Nanobody substitutions against a Rieske domain-containing protein

The target is a Rieske domain-containing protein from Actinomycetes: MTRHVIGKLDEFPDETRRVVDIDGVEIAVFNVGGAFHAMRNACPHKGASLCTLPPTGMMLESAPDVYEWGRDGEIVRCPWHGYEFNLSDGKSVIAPKLKLRARVYNIDIEGEEVALYV

The starting nanobody, numbered sequentially like the target: QVQLQESGGGLVQPGGSLRLSCAASGRTLRAYRVSWFRQAPGKEREFVAVAGWSPARSFYADSVQGRFTVSRDDAKNTVYLQMNSLKPEDTAVYYCAIKVYRSPNNPDVYWGQGTQVTVSA

Predicted structure:
Amino acid sequence: MTRHVIGKLDEFPDETRRVVDIDGVEIAVFNVGGAFHAMRNACPHKGASLCTLPPTGMMLESAPDVYEWGRDGEIVRCPWHGYEFNLSDGKSVIAPKLKLRARVYNIDIEGEEVALYV
Amino acid sequence: QVQLQESGGGLVQPGGSLRLSCAASGRTLRAYRVSWFRQAPGKEREFVAVAGWSPARSFYADSVQGRFTVSRDDAKNTVYLQMNSLKPEDTAVYYCAIKVYRSPNNPDVYWGQGTQVTVSA
Repeated sequence: MTRHVIGKLDEFPDETRRVVDIDGVEIAVFNVGGAFHAMRNACPHKGASLCTLPPTGMMLESAPDVYEWGRDGEIVRCPWHGYEFNLSDGKSVIAPKLKLRARVYNIDIEGEEVALYV
Repeated sequence: QVQLQESGGGLVQPGGSLRLSCAASGRTLRAYRVSWFRQAPGKEREFVAVAGWSPARSFYADSVQGRFTVSRDDAKNTVYLQMNSLKPEDTAVYYCAIKVYRSPNNPDVYWGQGTQVTVSA
């Protein structure tokens, strides 16, 4: 794993969607209320950009936690065929039989920097 | 490492208005959603509102919907709670808070010290 600083925290406001290129690999970066996620910018089905649509839905917590902290946006949707993936682990929500999984990467806020591990 | 400070509380008559401020230091609020909570004497702390990056991404407790509005001022690293049509039931200490994530499921919660709002008949 190699650490890449992709910018300062101030460059990634809430609900930022951004594609970064790390050694030829396009990685979609999402900030969901301060929770950062990174996944390969290619749907495992047919390669569509996963950065096209804003994340939606809440997968992990009940409605009160979403309501109290505004944590919606835990799902990314492929724009071509509607496959949905959890931002945290890349697992498919709609098509479990296909066992599609989007590739995810570790990303963290380190001081005032956003660090991506590829 | 982030510090939050509320201000703008006070005594107001029913039907009146107040604007609370939540100023942050040590970390930009731009990347985060800022929540407001309140606690009346003898009651549990309860959710009031959360400020997302835009008005469409802000949410409110049912008891304040339509009366309270959140807003942001990124240049001042501050979030506001505009409280209109205040009722005695709104009397509480008001707190702002943010979650600072090290991982998607493991946040640290930072609270301000609180500001008192009293709505007296």

All structures and binding outcomes here are computer predictions, not measurements.

Design 1. The binder receives R27T, A31G and A97P. R27 and A31, in CDR1, touch target L9, while A97, in CDR3, meets target W69. Predicted affinity is far lower, and no reliable pose emerges. Glycine may loosen the loop, or proline distort the backbone. The starting sequence remains the working design.

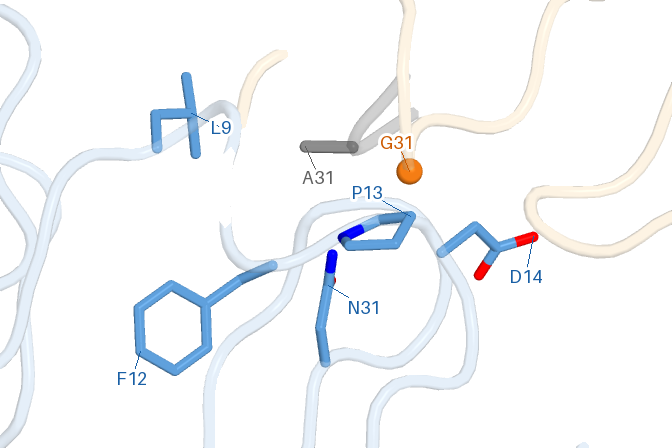
A31G overlaid on the earlier pose near target L9 and N31, with the old residue gray, the new orange and the target blue. Dashes in these pictures mark polar contacts in a single prediction; some don't hold up in repeat predictions, and the text doesn't count them.

Design 2. R33D comes with R102H. Binder R33, in CDR1, forms salt bridges with target D14, E15 and D72, whereas R102 only grazes target D108. The pair comes out far behind in the prediction, without a dependable pose. The acidic patch probably repels aspartate.

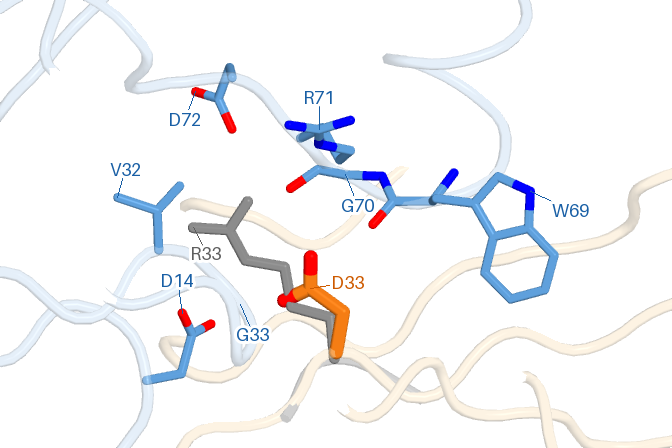
R33D overlaid on the earlier pose near target D14, G70 and D72.

Design 3. G26S alters a CDR1 residue skimming target E112, and V109L a CDR3 residue resting on target W69. The design is inferior by the score. Both contacts persist, but binder Y101 loses its hydrogen bond to target R71, suggesting an indirect cost.

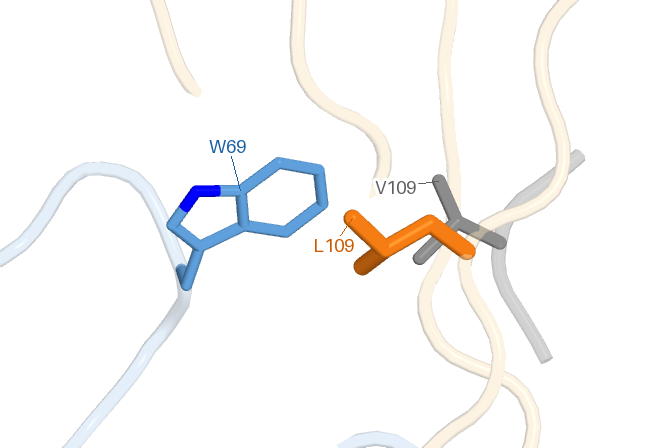
V109L beside target W69.

Design 4. R30N and A31F change CDR1 residues that touch target P13 and L9 and pair with the target backbone at D14 and G34. They are predicted to diminish binding sharply. No convincing pose forms, perhaps because phenylalanine is too bulky where the backbones meet.

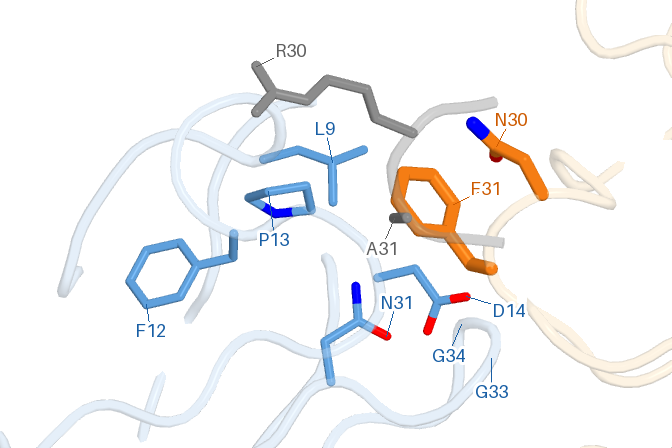
A31F and R30N near target L9, P13 and D14.

Design 5. Y32W enlarges a binder ring lying against target L9 and G34, and R33K replaces the arginine facing the acidic patch. Predicted affinity is much lower, with the pose unresolved. Lysine keeps the charge but may miss arginine's spread of hydrogen bonds, or tryptophan may not fit.

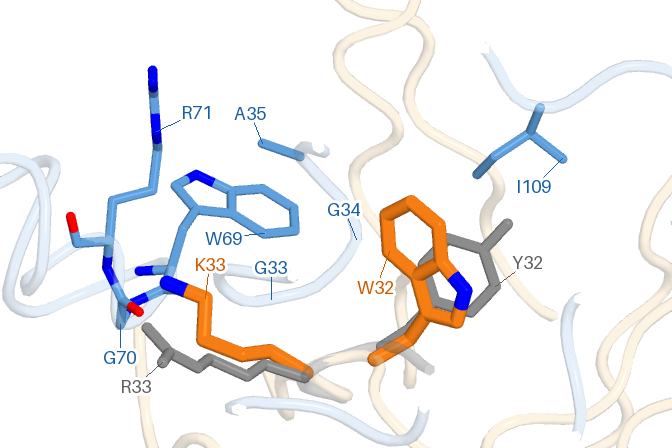
R33K and Y32W overlaid on the earlier pose near target G33, G34 and G70.

Design 6. A31V is paired with V50Y. Binder A31 touches target L9, and V50, in CDR2, lightly brushes target Y67 through G70. This comes out ahead in the prediction and becomes the working design. V31 keeps the L9 contact and the backbone bonds to target N31 and G34, while Y50 hydrogen-bonds to target D72 in a shifted pose. Tyrosine's reach may help, though neither substitution is tested alone.

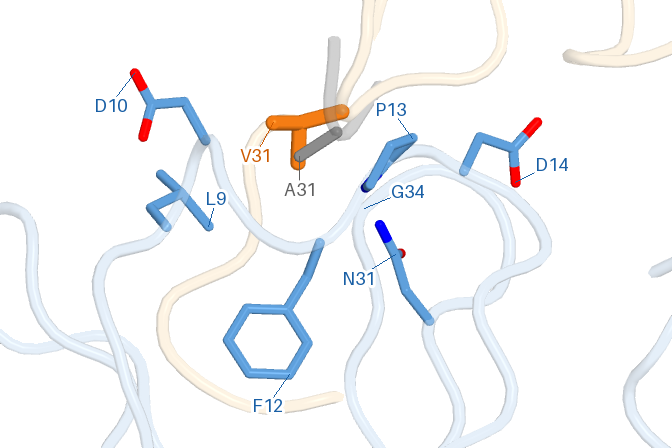
A31V near target L9, N31 and G34.

Design 7. Y32R and Y101H replace binder tyrosines that lie against target G34, with Y101, in CDR3, also covering target A35. The result is far inferior by the score and cannot be placed reliably. These small target residues plausibly suit broad tyrosine rings better than more polar groups.

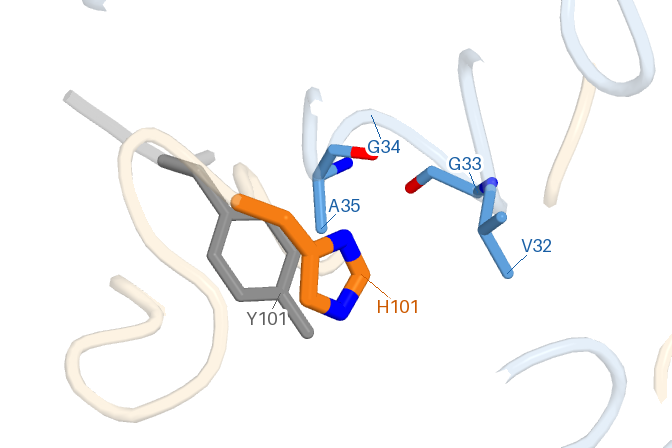
Y101H overlaid on the earlier pose near target G34 and A35.

Design 8. The substitutions are T28Y, R30W and S103T. Binder T28 and S103 scarcely reach target D10 and D108, respectively, and R30 bonds to the target backbone at D10 and D14. Predicted affinity is higher, so all three enter the working design. Y28 now rests on D10, and W30 keeps both bonds while covering target D10 and P13. T103 stays marginal, and binder R33 regains a bond to target G70. Added aromatic packing is a plausible, unproven explanation.

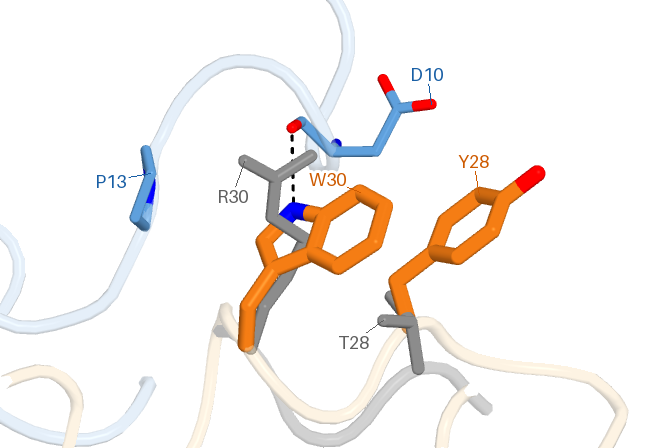
R30W and T28Y beside target D10 and P13.

Design 9. Y28T, W30S and Y50V remove binder rings from target D10, P13, W69 and G70. This is predicted to be very harmful, and no trustworthy pose remains. The smaller side chains probably leave those surfaces uncovered.

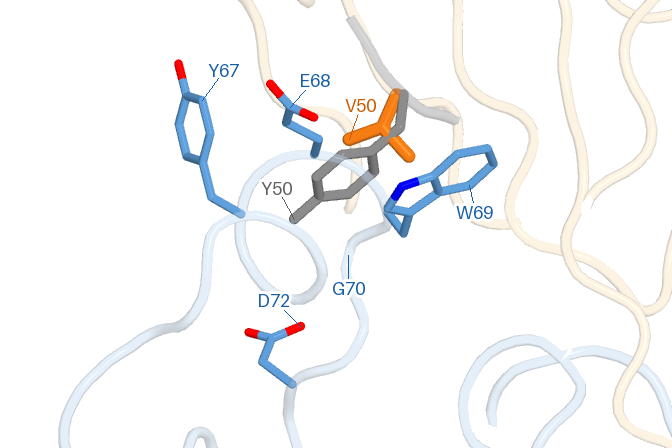
Y50V overlaid on the earlier pose near target W69, G70 and D72.

Design 10. Y50N accompanies P104M. Binder Y50 sits against target W69 and G70, while P104, in CDR3, touches target H37 and bonds through its backbone to target R71. The design falls far behind in the prediction. N50 hardly reaches the target, and M104 keeps H37 but loses the R71 bond. Both the ring's size and proline's rigidity may matter.

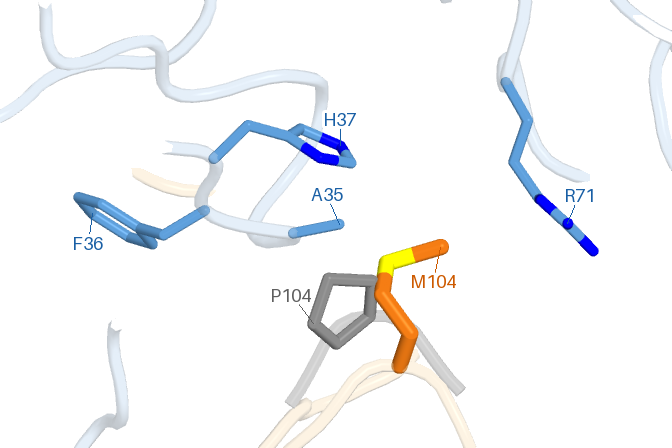
P104M near target H37 and R71.

Design 11. R27Y changes a binder residue grazing target L9 and G111, and S54L a CDR2 serine hydrogen-bonded to target E15. Predicted affinity is far lower, and the pose is uncertain. Leucine cannot replace the hydroxyl's bond, which may contribute.

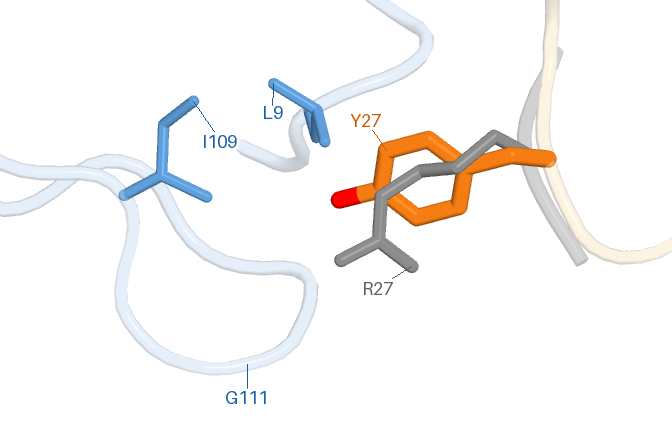
R27Y near target L9, I109 and G111.

Design 12. Y28F, S35Y and V109P come together. Binder Y28 touches target D10, S35 and V109 touch target W69, and S35 also bonds to the backbone of target E68. The set is predicted to diminish binding. Their packing survives, but the pose shifts, the E68 bond disappears, and binder R33 loses its salt bridge to target D14. Tyrosine may crowd a space suited to serine.

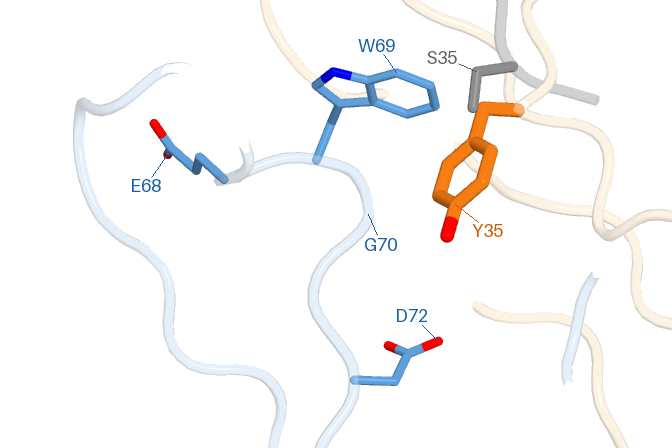
S35Y near target E68 and W69.

Design 13. F59L alters a CDR2 residue brushing target Y67. K99I replaces a CDR3 lysine that forms a salt bridge with target D65 and lies along target W69. The pair is much inferior by the score and yields no credible pose. Losing the charge pair is a likely cause.

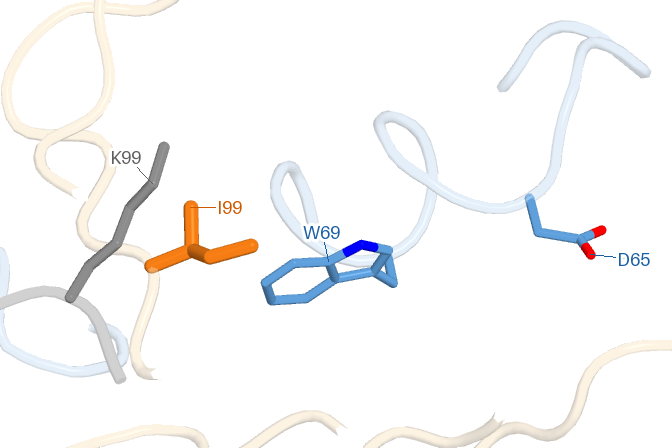
K99I near target D65 and W69.

Design 14. V31I enlarges the binder residue on target L9, and S54D replaces the serine bonded to target E15. The design comes out behind in the prediction. I31 adds contact with target D10, but D54 keeps only its backbone bond to E15, and binder R33 loses contacts. Repulsion between the carboxylates may outweigh the extra packing.

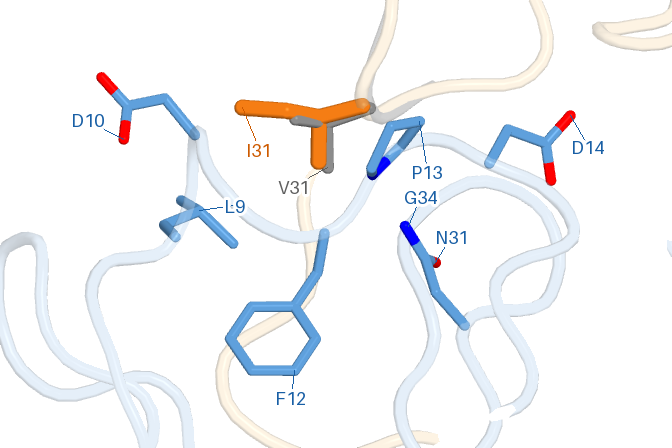
V31I near target L9, D10 and N31.

Design 15. Y32S removes a binder ring from target G34, while T103N changes a residue at the edge of target D108. Predicted affinity is much lower, with no settled pose. As in design 7, losing Y32 is a reasonable suspect.

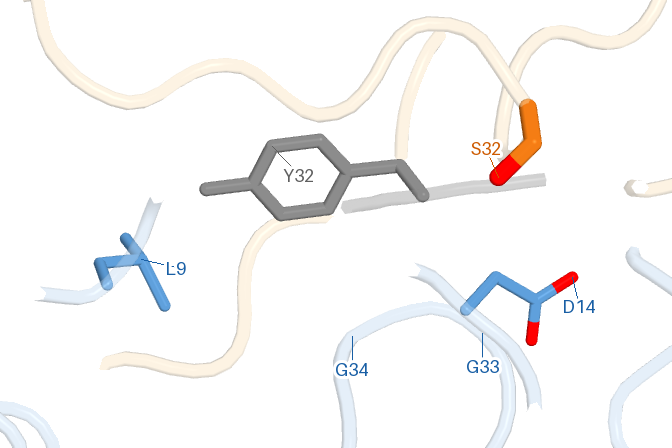
Y32S overlaid on the earlier pose near target L9 and G34.

Design 16. S54K, Y101W and R102L replace binder residues hydrogen-bonded to target E15, R71 and the I109 backbone, respectively. They are predicted to be strongly harmful. K54 and L102 make no lasting contact, and W101 still covers target G34 and A35 but loses R71. The missing hydrogen bonds probably contribute.

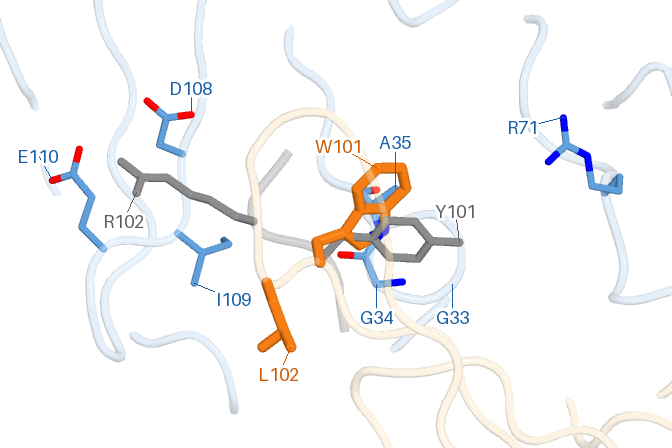
Y101W and R102L near target G34, A35, R71 and I109.

The best overall is design 8, which carries T28Y, R30W, A31V, V50Y and S103T. Its interface is confidently modelled, and its predicted affinity is far higher than that of the starting nanobody.

Final sequence: QVQLQESGGGLVQPGGSLRLSCAASGRYLWVYRVSWFRQAPGKEREFVAYAGWSPARSFYADSVQGRFTVSRDDAKNTVYLQMNSLKPEDTAVYYCAIKVYRTPNNPDVYWGQGTQVTVSA

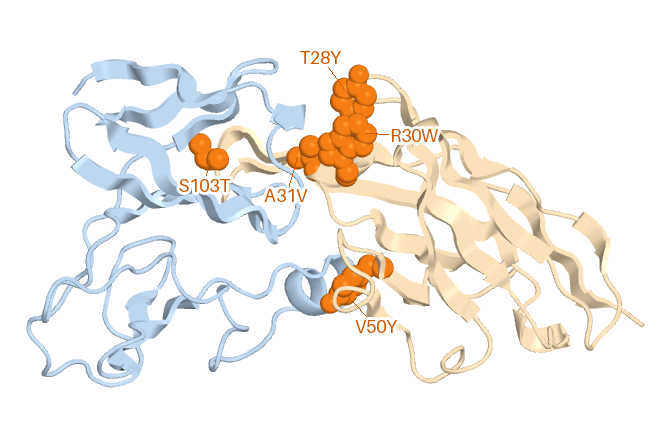
The final complex, with the target pale blue, the binder pale orange and side chains that differ from the start as orange spheres.

The predictions favor a binder that answers the target's acidic residues: arginine at 33 for target D14 and D72, arginine at 57 for D72, lysine at 99 for D65, and serine at 54 for E15. They also favor aromatic rings at binder 28 and 30 over target D10 and P13, and tyrosines at 32 and 101 over target G34. Target W69 is surrounded by binder S35, F37, Y50, A97, K99, V109 and W111. Compact valine at binder 31 and proline at 104 appear to suit the backbone hydrogen bonds made there.

The changes to avoid in the binder are inferred from combined substitutions, so each is tentative. They include replacing R33 or K99, removing the interface rings, putting glycine or a large ring at 31, crowding position 35, and giving up the hydroxyl at 54 or 101.